# Mutating an antibody Fv against an FMN reductase-like domain

The target is an NADPH-dependent FMN reductase-like domain-containing protein from Actinomycetes: MLMLVGSLRAGSWTRELVDTVPGLLPAGVEATAYDGLGDLPHYDQDLDGDAAPASVLAFREALRSADALVVATPEYNGSIPGVLKNAIDWASRPRGAAPIDGLPAAVLSVSPSPRGAQWAREDLVKVLRVAGAQPLEDALGVATVHEAVVDGAITDADVEAALRLLVGRLVAAGRERQAA

The starting binder is an antibody Fv: VH: EVKLHQSGAELVNPGASVKISCKAPGYLDLFRFTEWVKQRPGHGLEWIGEILPIRGIANYNEKFKDKATFTADTSSNTAYMQLSSLTSDDSAVYYCAKIVFRYWGQGTTVTVSS VL: DIELTQSPSSMYASLGERVTITCKASQDIFGRLNWFQQKPGKSPKTLIYHADMLKDGVPSRFSGSGSGQDYSLIISSLEFEDMGIYYCLQLGYDHNTFGGGTKLELK

The site includes a target helix bearing Trp119, Glu122, Asp123, Lys126 and Arg129, a second helix bearing Asp158, Ala162 and Leu165, and nearby strand and loop residues such as Leu140 and Arg115. Initially, heavy-chain CDR-H1 lies against the second helix, while light-chain CDR-L1 and CDR-L2 face the first. Numbering is sequential along each chain, not by an antibody convention.

All structures and binding changes here are computed, and none has been measured in the lab. Each round mutates the template, meaning the best design so far.

## Round 1: heavy-chain D29W + F101Y

Heavy-chain D29W + F101Y is expected to enhance affinity. Neither original residue holds a steady target contact. The new Trp29 only grazes target Asp138, and Tyr101 still has no partner. Nearby, heavy-chain Arg32 leaves target Asp138 and Ala139 for a salt bridge with Glu122, close to the like-charged Arg121. The benefit may be indirect, through loop shape, and cannot be assigned to either mutation. Both enter the template.

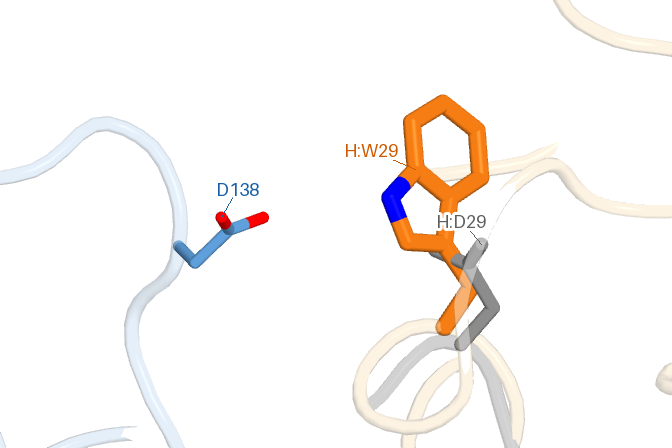
Heavy-chain D29W beside target Asp138, with the old side chain gray, the new one orange and target residues blue. Here and below, any dashes link polar atoms that lie close in one sampled model; the discussion ignores those that don't recur across predictions.

## Round 2: heavy-chain Y27D

Heavy-chain Y27D is expected to reduce affinity sharply. Tyr27 rests against target Asp158, Ala161 and Ala162 and hydrogen-bonds to Asp158, whereas the aspartate variant cannot be placed reliably on the target. Removing the ring and putting a negative charge near Asp158 are plausible causes. The template stays.

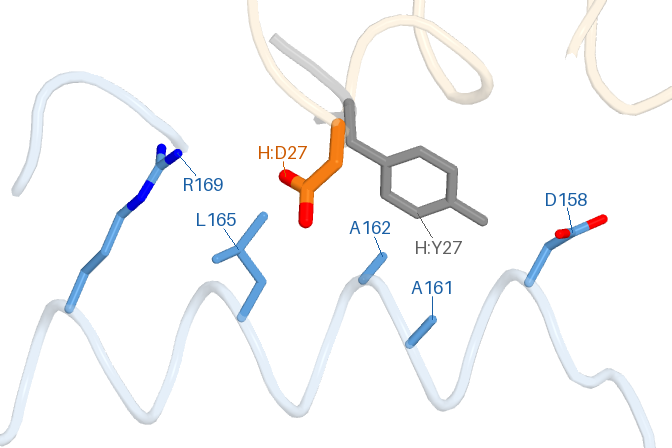
Heavy-chain Y27D laid onto the earlier design's pose, with target Asp158, Ala161, Ala162, Leu165 and Arg169.

## Round 3: heavy-chain Y27F + R32Q

Heavy-chain Y27F + R32Q outperforms the template in silico. Phe27 gives up the hydrogen bonds to target Asp158 but keeps the ring contacts and adds Leu165, consistent with a largely nonpolar patch. Gln32 only brushes target Arg121 and Ala139, shedding both the Glu122 salt bridge and the likely repulsion from Arg121. Either change could be responsible, and both are carried forward.

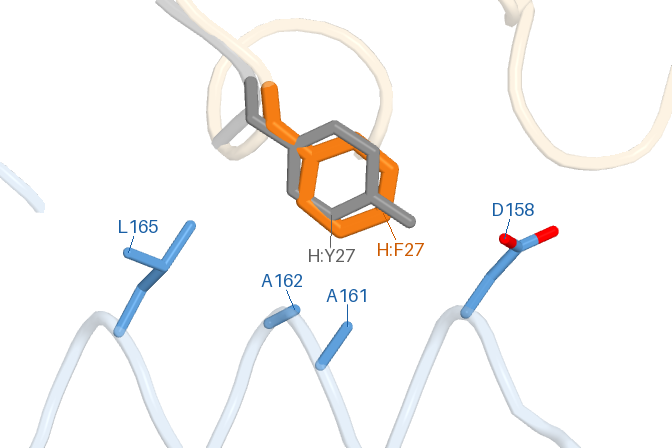
Heavy-chain Y27F with target Asp158, Ala161, Ala162 and Leu165.

## Round 4: light-chain R32L

Light-chain R32L is expected to hurt badly. Leucine touches target Trp119 just as arginine does, and light-chain His50 loses its hydrogen bond to target Asp123. These contacts hardly explain so large a drop, though a purely nonpolar side chain may fit poorly near the target's acidic Glu122 and Asp123. Arg32 is retained.

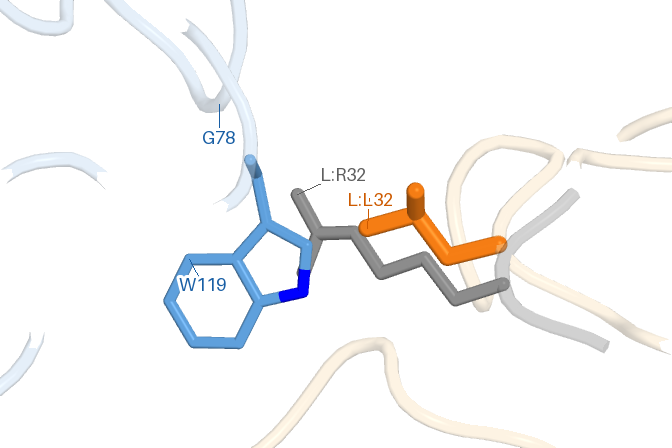
Light-chain R32L with target Gly78 and Trp119.

## Round 5: heavy-chain F31H

With heavy-chain F31H, the design underperforms in silico. Phe31 nestles among target Leu140, Asp158, Val159 and Ala162. Histidine keeps the nonpolar neighbors but loses Asp158, and its smaller, more polar ring probably fills this hydrophobic hollow less well. Phe31 stays.

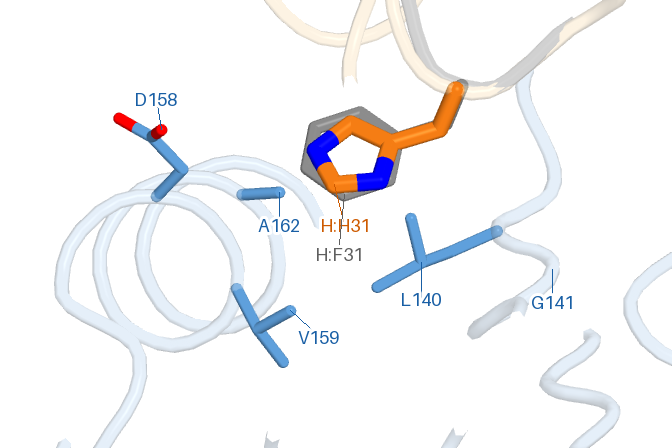
Heavy-chain F31H with target Leu140, Gly141, Asp158, Val159 and Ala162.

## Round 6: heavy-chain F27Y + I54L

Heavy-chain F27Y + I54L is expected to reduce affinity. Tyr27 recovers its hydrogen bonds to target Asp158 and lets go of Leu165, while Leu54 touches Asp158 as isoleucine does. This hints that nonpolar contact matters more than hydrogen bonding at position 27, although I54L may share the cost. Neither is kept.

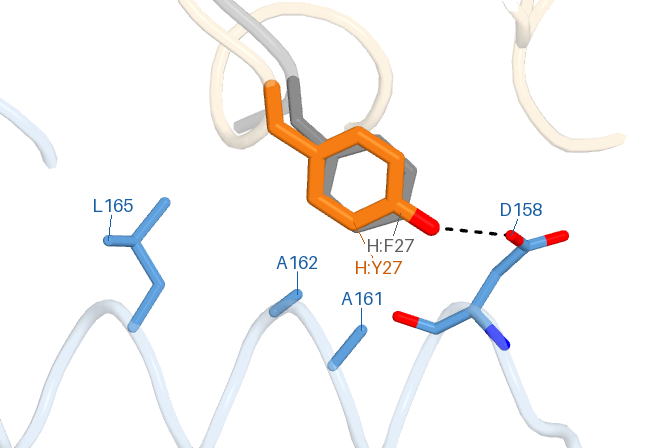
Heavy-chain F27Y with target Asp158, Ala161, Ala162 and Leu165.

## Round 7: heavy-chain F27Y + F33P

The pairing of heavy-chain F27Y + F33P is expected to hurt. Tyr27 again trades target Leu165 for hydrogen bonds to Asp158. Phe33 lies against target Arg115, an arrangement suited to an aromatic ring, but proline merely skims Gln118 and may also constrain the loop. The two effects cannot be separated, and the template is unchanged.

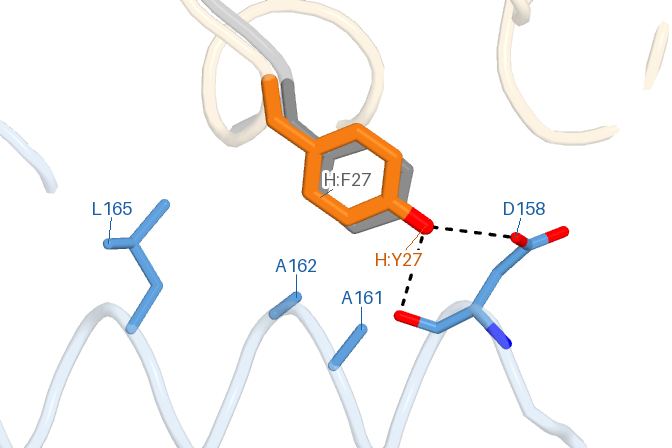
Heavy-chain F27Y near target Asp158, Ala161, Ala162 and Leu165.

## Round 8: heavy-chain F31Y + Y103R

Heavy-chain F31Y + Y103R underperforms by a wide margin in silico. Tyr31 adds hydrogen bonds to the backbone of target Asp158 and Val159, and Arg103 turns a hydrogen bond with target Glu137 into a salt bridge. Despite these additions, the hydroxyl may crowd the hollow, and heavy-chain Arg102 loses its salt bridge to target Glu122. More polar contacts need not mean a better interface. Both mutations are dropped.

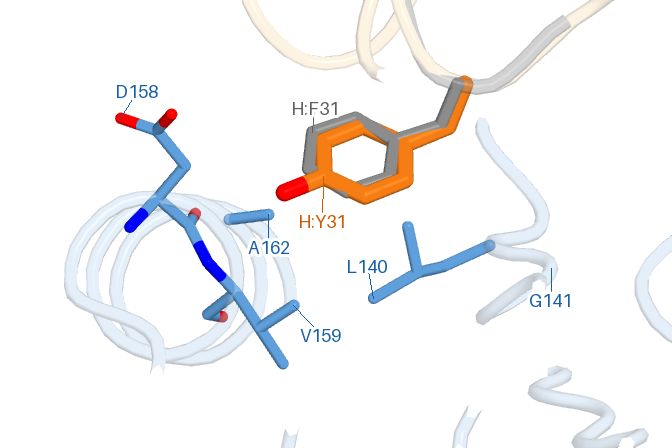
Heavy-chain F31Y with target Leu140, Gly141, Asp158, Val159 and Ala162.

## Round 9: heavy-chain F27H + L52R

A steep reduction in affinity is expected from heavy-chain F27H + L52R. The variant has no trustworthy bound arrangement, so its contacts are unknown. Histidine may cover the patch around target Ala162 and Leu165 poorly. Leu52 lightly touches target Pro114 and Ala143, and arginine there could bring unwelcome bulk and charge. The template stands.

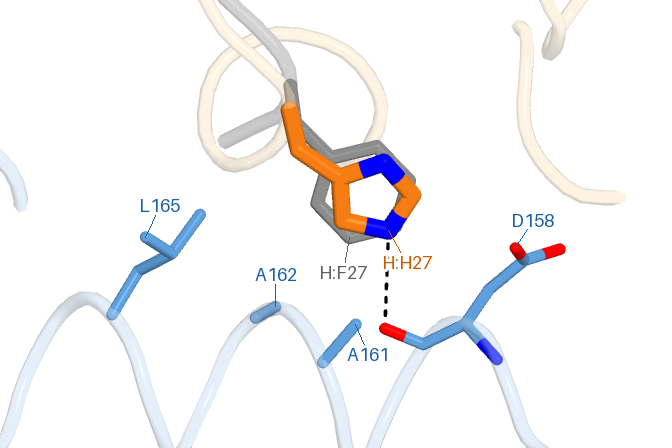
Heavy-chain F27H with target Asp158, Ala161, Ala162 and Leu165.

## Round 10: heavy-chain R102L

Heavy-chain R102L is expected to hurt. Arginine forms a salt bridge with target Glu122, while leucine finds no lasting contact. Light-chain Arg32 gains a salt bridge to target Asp123 as light-chain His50 loses its bond there. Leaving Glu122 without a positive partner is a plausible cost, and Arg102 remains.

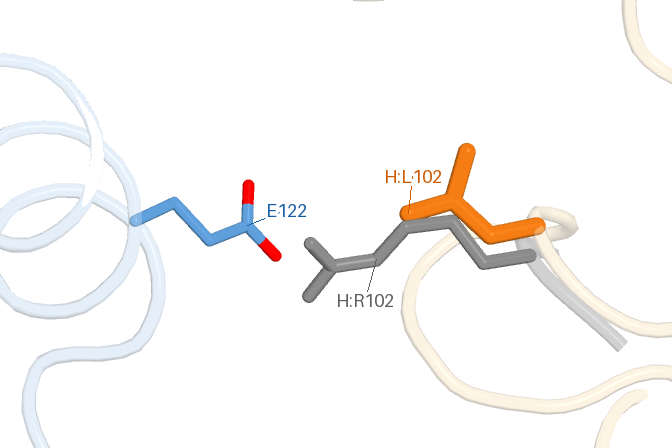
Heavy-chain R102L with target Glu122.

## Round 11: heavy-chain F27Y + W29F

Heavy-chain F27Y + W29F is expected to reduce affinity greatly. In the template, Phe27 covers the second target helix and Trp29 only grazes target Asp138. The variant's placement is too uncertain to read. Since the other F27Y pairs suffer less, Trp29 may support the loop, but no single mutation tests this. Neither change is adopted.

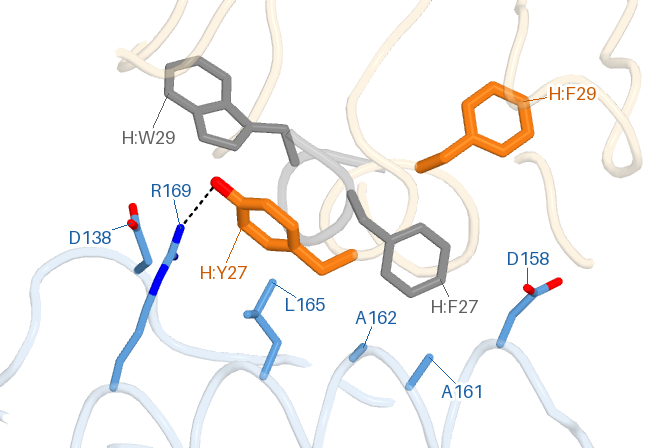
Heavy-chain F27Y + W29F with target Asp138, Asp158, Ala161, Ala162, Leu165 and Arg169.

## Round 12: light-chain M53E

Light-chain M53E leaves expected affinity about the same. Glutamate preserves methionine's contact with target Lys126 and adds a salt bridge, while light-chain His50 loses its bond to target Asp123. Light-chain Asp52 already pairs with Lys126, so another acid may offer little. Met53 stays.

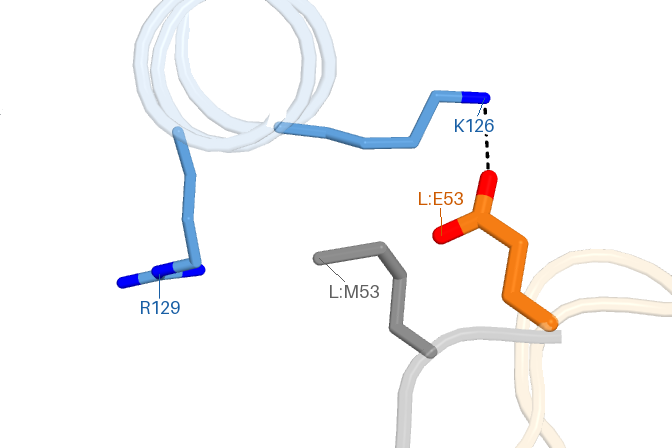
Light-chain M53E with target Lys126 and Arg129.

## Round 13: heavy-chain N59Q

Heavy-chain N59Q performs on a par with the template in silico. Both amides sit at the fringe of target Arg115, so the extra length apparently gains no useful grip. The template keeps Asn59.

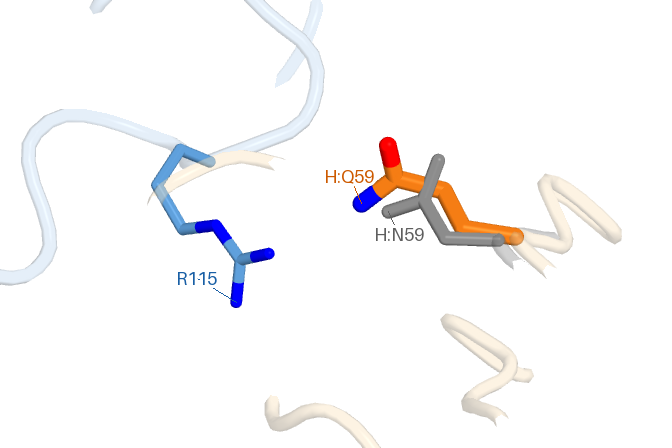
Heavy-chain N59Q with target Arg115.

## Round 14: light-chain R32H + Y93F

Light-chain R32H + Y93F is expected to make little difference. His32 maintains contact with target Trp119. Phe93 keeps the backbone hydrogen bond to target Arg115, which needs no hydroxyl, and settles against Ser113 and Arg115. Compared with round 4, this suggests that position 32 accepts a polar ring better than leucine, unless Y93F masks a loss. The pair is not retained.

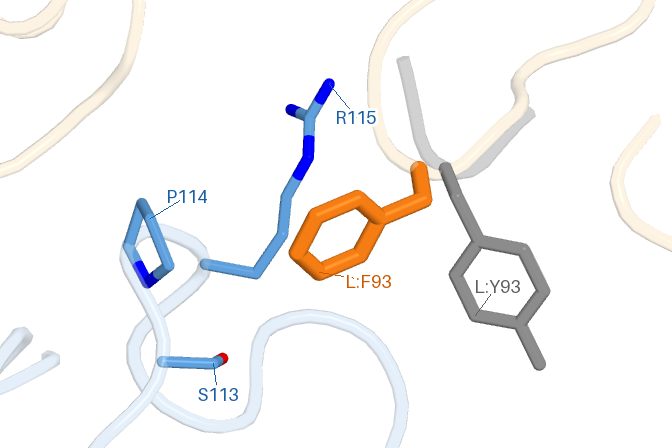
Light-chain Y93F with target Ser113, Pro114 and Arg115.

## Round 15: heavy-chain F33L + light-chain G92F

Heavy-chain F33L + light-chain G92F underperforms in silico. Leu33 leaves target Arg115 and only just reaches Gln118. Light-chain Phe92 makes a backbone hydrogen bond to Arg115, which glycine merely brushes, but heavy-chain Glu50 loses its salt bridge to that residue. Either mutation could be disturbing the hold on Arg115, and both are discarded.

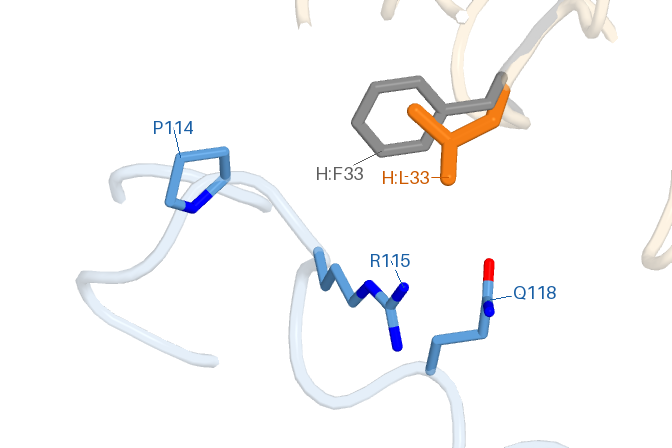
Heavy-chain F33L with target Pro114, Arg115 and Gln118.

## Round 16: heavy-chain F31I + F33Y

Heavy-chain F31I + F33Y is expected to hurt severely, and no dependable complex emerges. Branched isoleucine may fail to fill the hollow by target Leu140 as Phe31 does, or the added hydroxyl at position 33 may be awkward near target Arg115. Both phenylalanines stay.

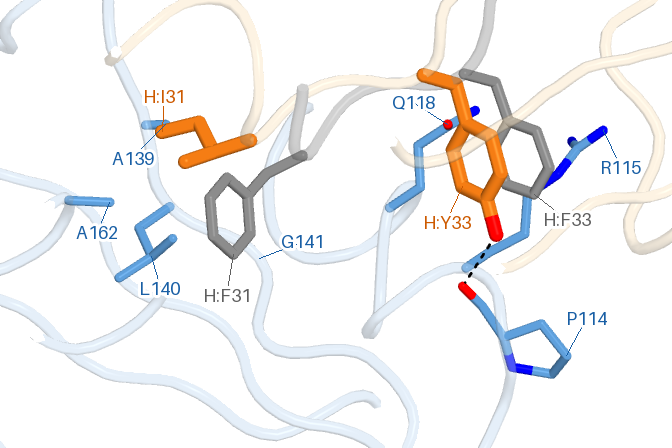
Heavy-chain F31I + F33Y with target Pro114, Arg115, Gln118, Ala139, Leu140, Gly141 and Ala162.

## Round 17: light-chain L91S

Light-chain L91S is expected to enhance affinity. Leucine leans against target Trp119, whereas Ser91 hydrogen-bonds to it through the binder's backbone. Light-chain Arg32 also gains a bond to the Trp119 backbone, suggesting that the smaller residue permits a closer fit. Heavy-chain Leu28 reaches target Arg169, and heavy-chain Gln32 bonds to the backbone of target Ala139.

Light-chain Tyr93 loses its bond to target Arg115, and heavy-chain Arg102 its salt bridge to Glu122. Light-chain Arg32 now pairs with Glu122, which may explain why that loss is tolerated here. This variant becomes the template.

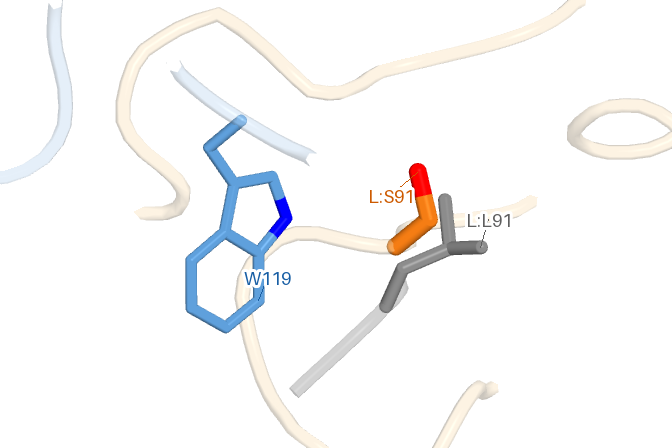
Light-chain L91S with target Trp119.

## The final design

The best design carries heavy-chain Y27F + D29W + R32Q + F101Y and light-chain L91S. It far outperforms the start in silico, with a confidently predicted interface.

Its sequence is: VH: EVKLHQSGAELVNPGASVKISCKAPGFLWLFQFTEWVKQRPGHGLEWIGEILPIRGIANYNEKFKDKATFTADTSSNTAYMQLSSLTSDDSAVYYCAKIVYRYWGQGTTVTVSS VL: DIELTQSPSSMYASLGERVTITCKASQDIFGRLNWFQQKPGKSPKTLIYHADMLKDGVPSRFSGSGSGQDYSLIISSLEFEDMGIYYCLQSGYDHNTFGGGTKLELK

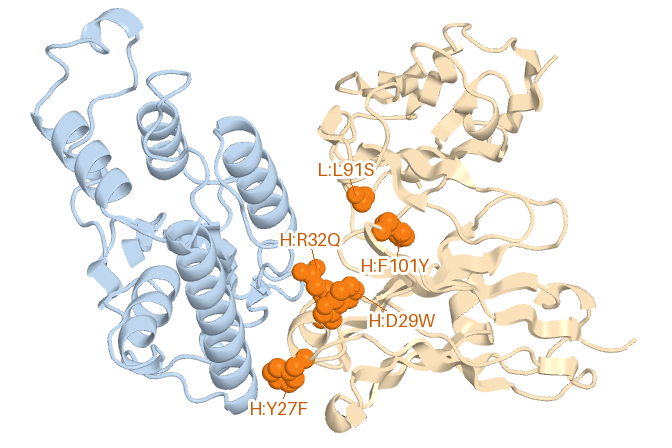
The whole final complex, with the target pale blue, the binder pale orange and side chains that differ from the start as orange spheres.

## What this target wants from a binder

The predictions favor nonpolar rings at heavy-chain positions 27 and 31, covering the surface around target Leu140, Val159, Ala162 and Leu165, with heavy-chain Leu28 alongside. They also favor heavy-chain Phe33 against target Arg115, although it is only varied in pairs. Heavy-chain Trp29, Gln32 and Tyr101 belong to the preferred design without individual evidence.

Around target Trp119, the predictions favor a small residue, serine, at light-chain 91 and a polar one, arginine or perhaps histidine, at light-chain 32. Complementary charges complete the modelled interface. Heavy-chain Glu50 and light-chain Asp94 meet target Arg115, heavy-chain Arg55 meets Asp156, and light-chain Asp52 and Asp56 meet Lys126 and Arg129. These positions are never varied, so their importance is inferred from contacts alone.

The predictions argue against aspartate at heavy-chain 27, histidine at heavy-chain 31, and leucine at light-chain 32 or heavy-chain 102. They also give little reason to trade a well-fitting nonpolar ring for extra hydrogen bonds.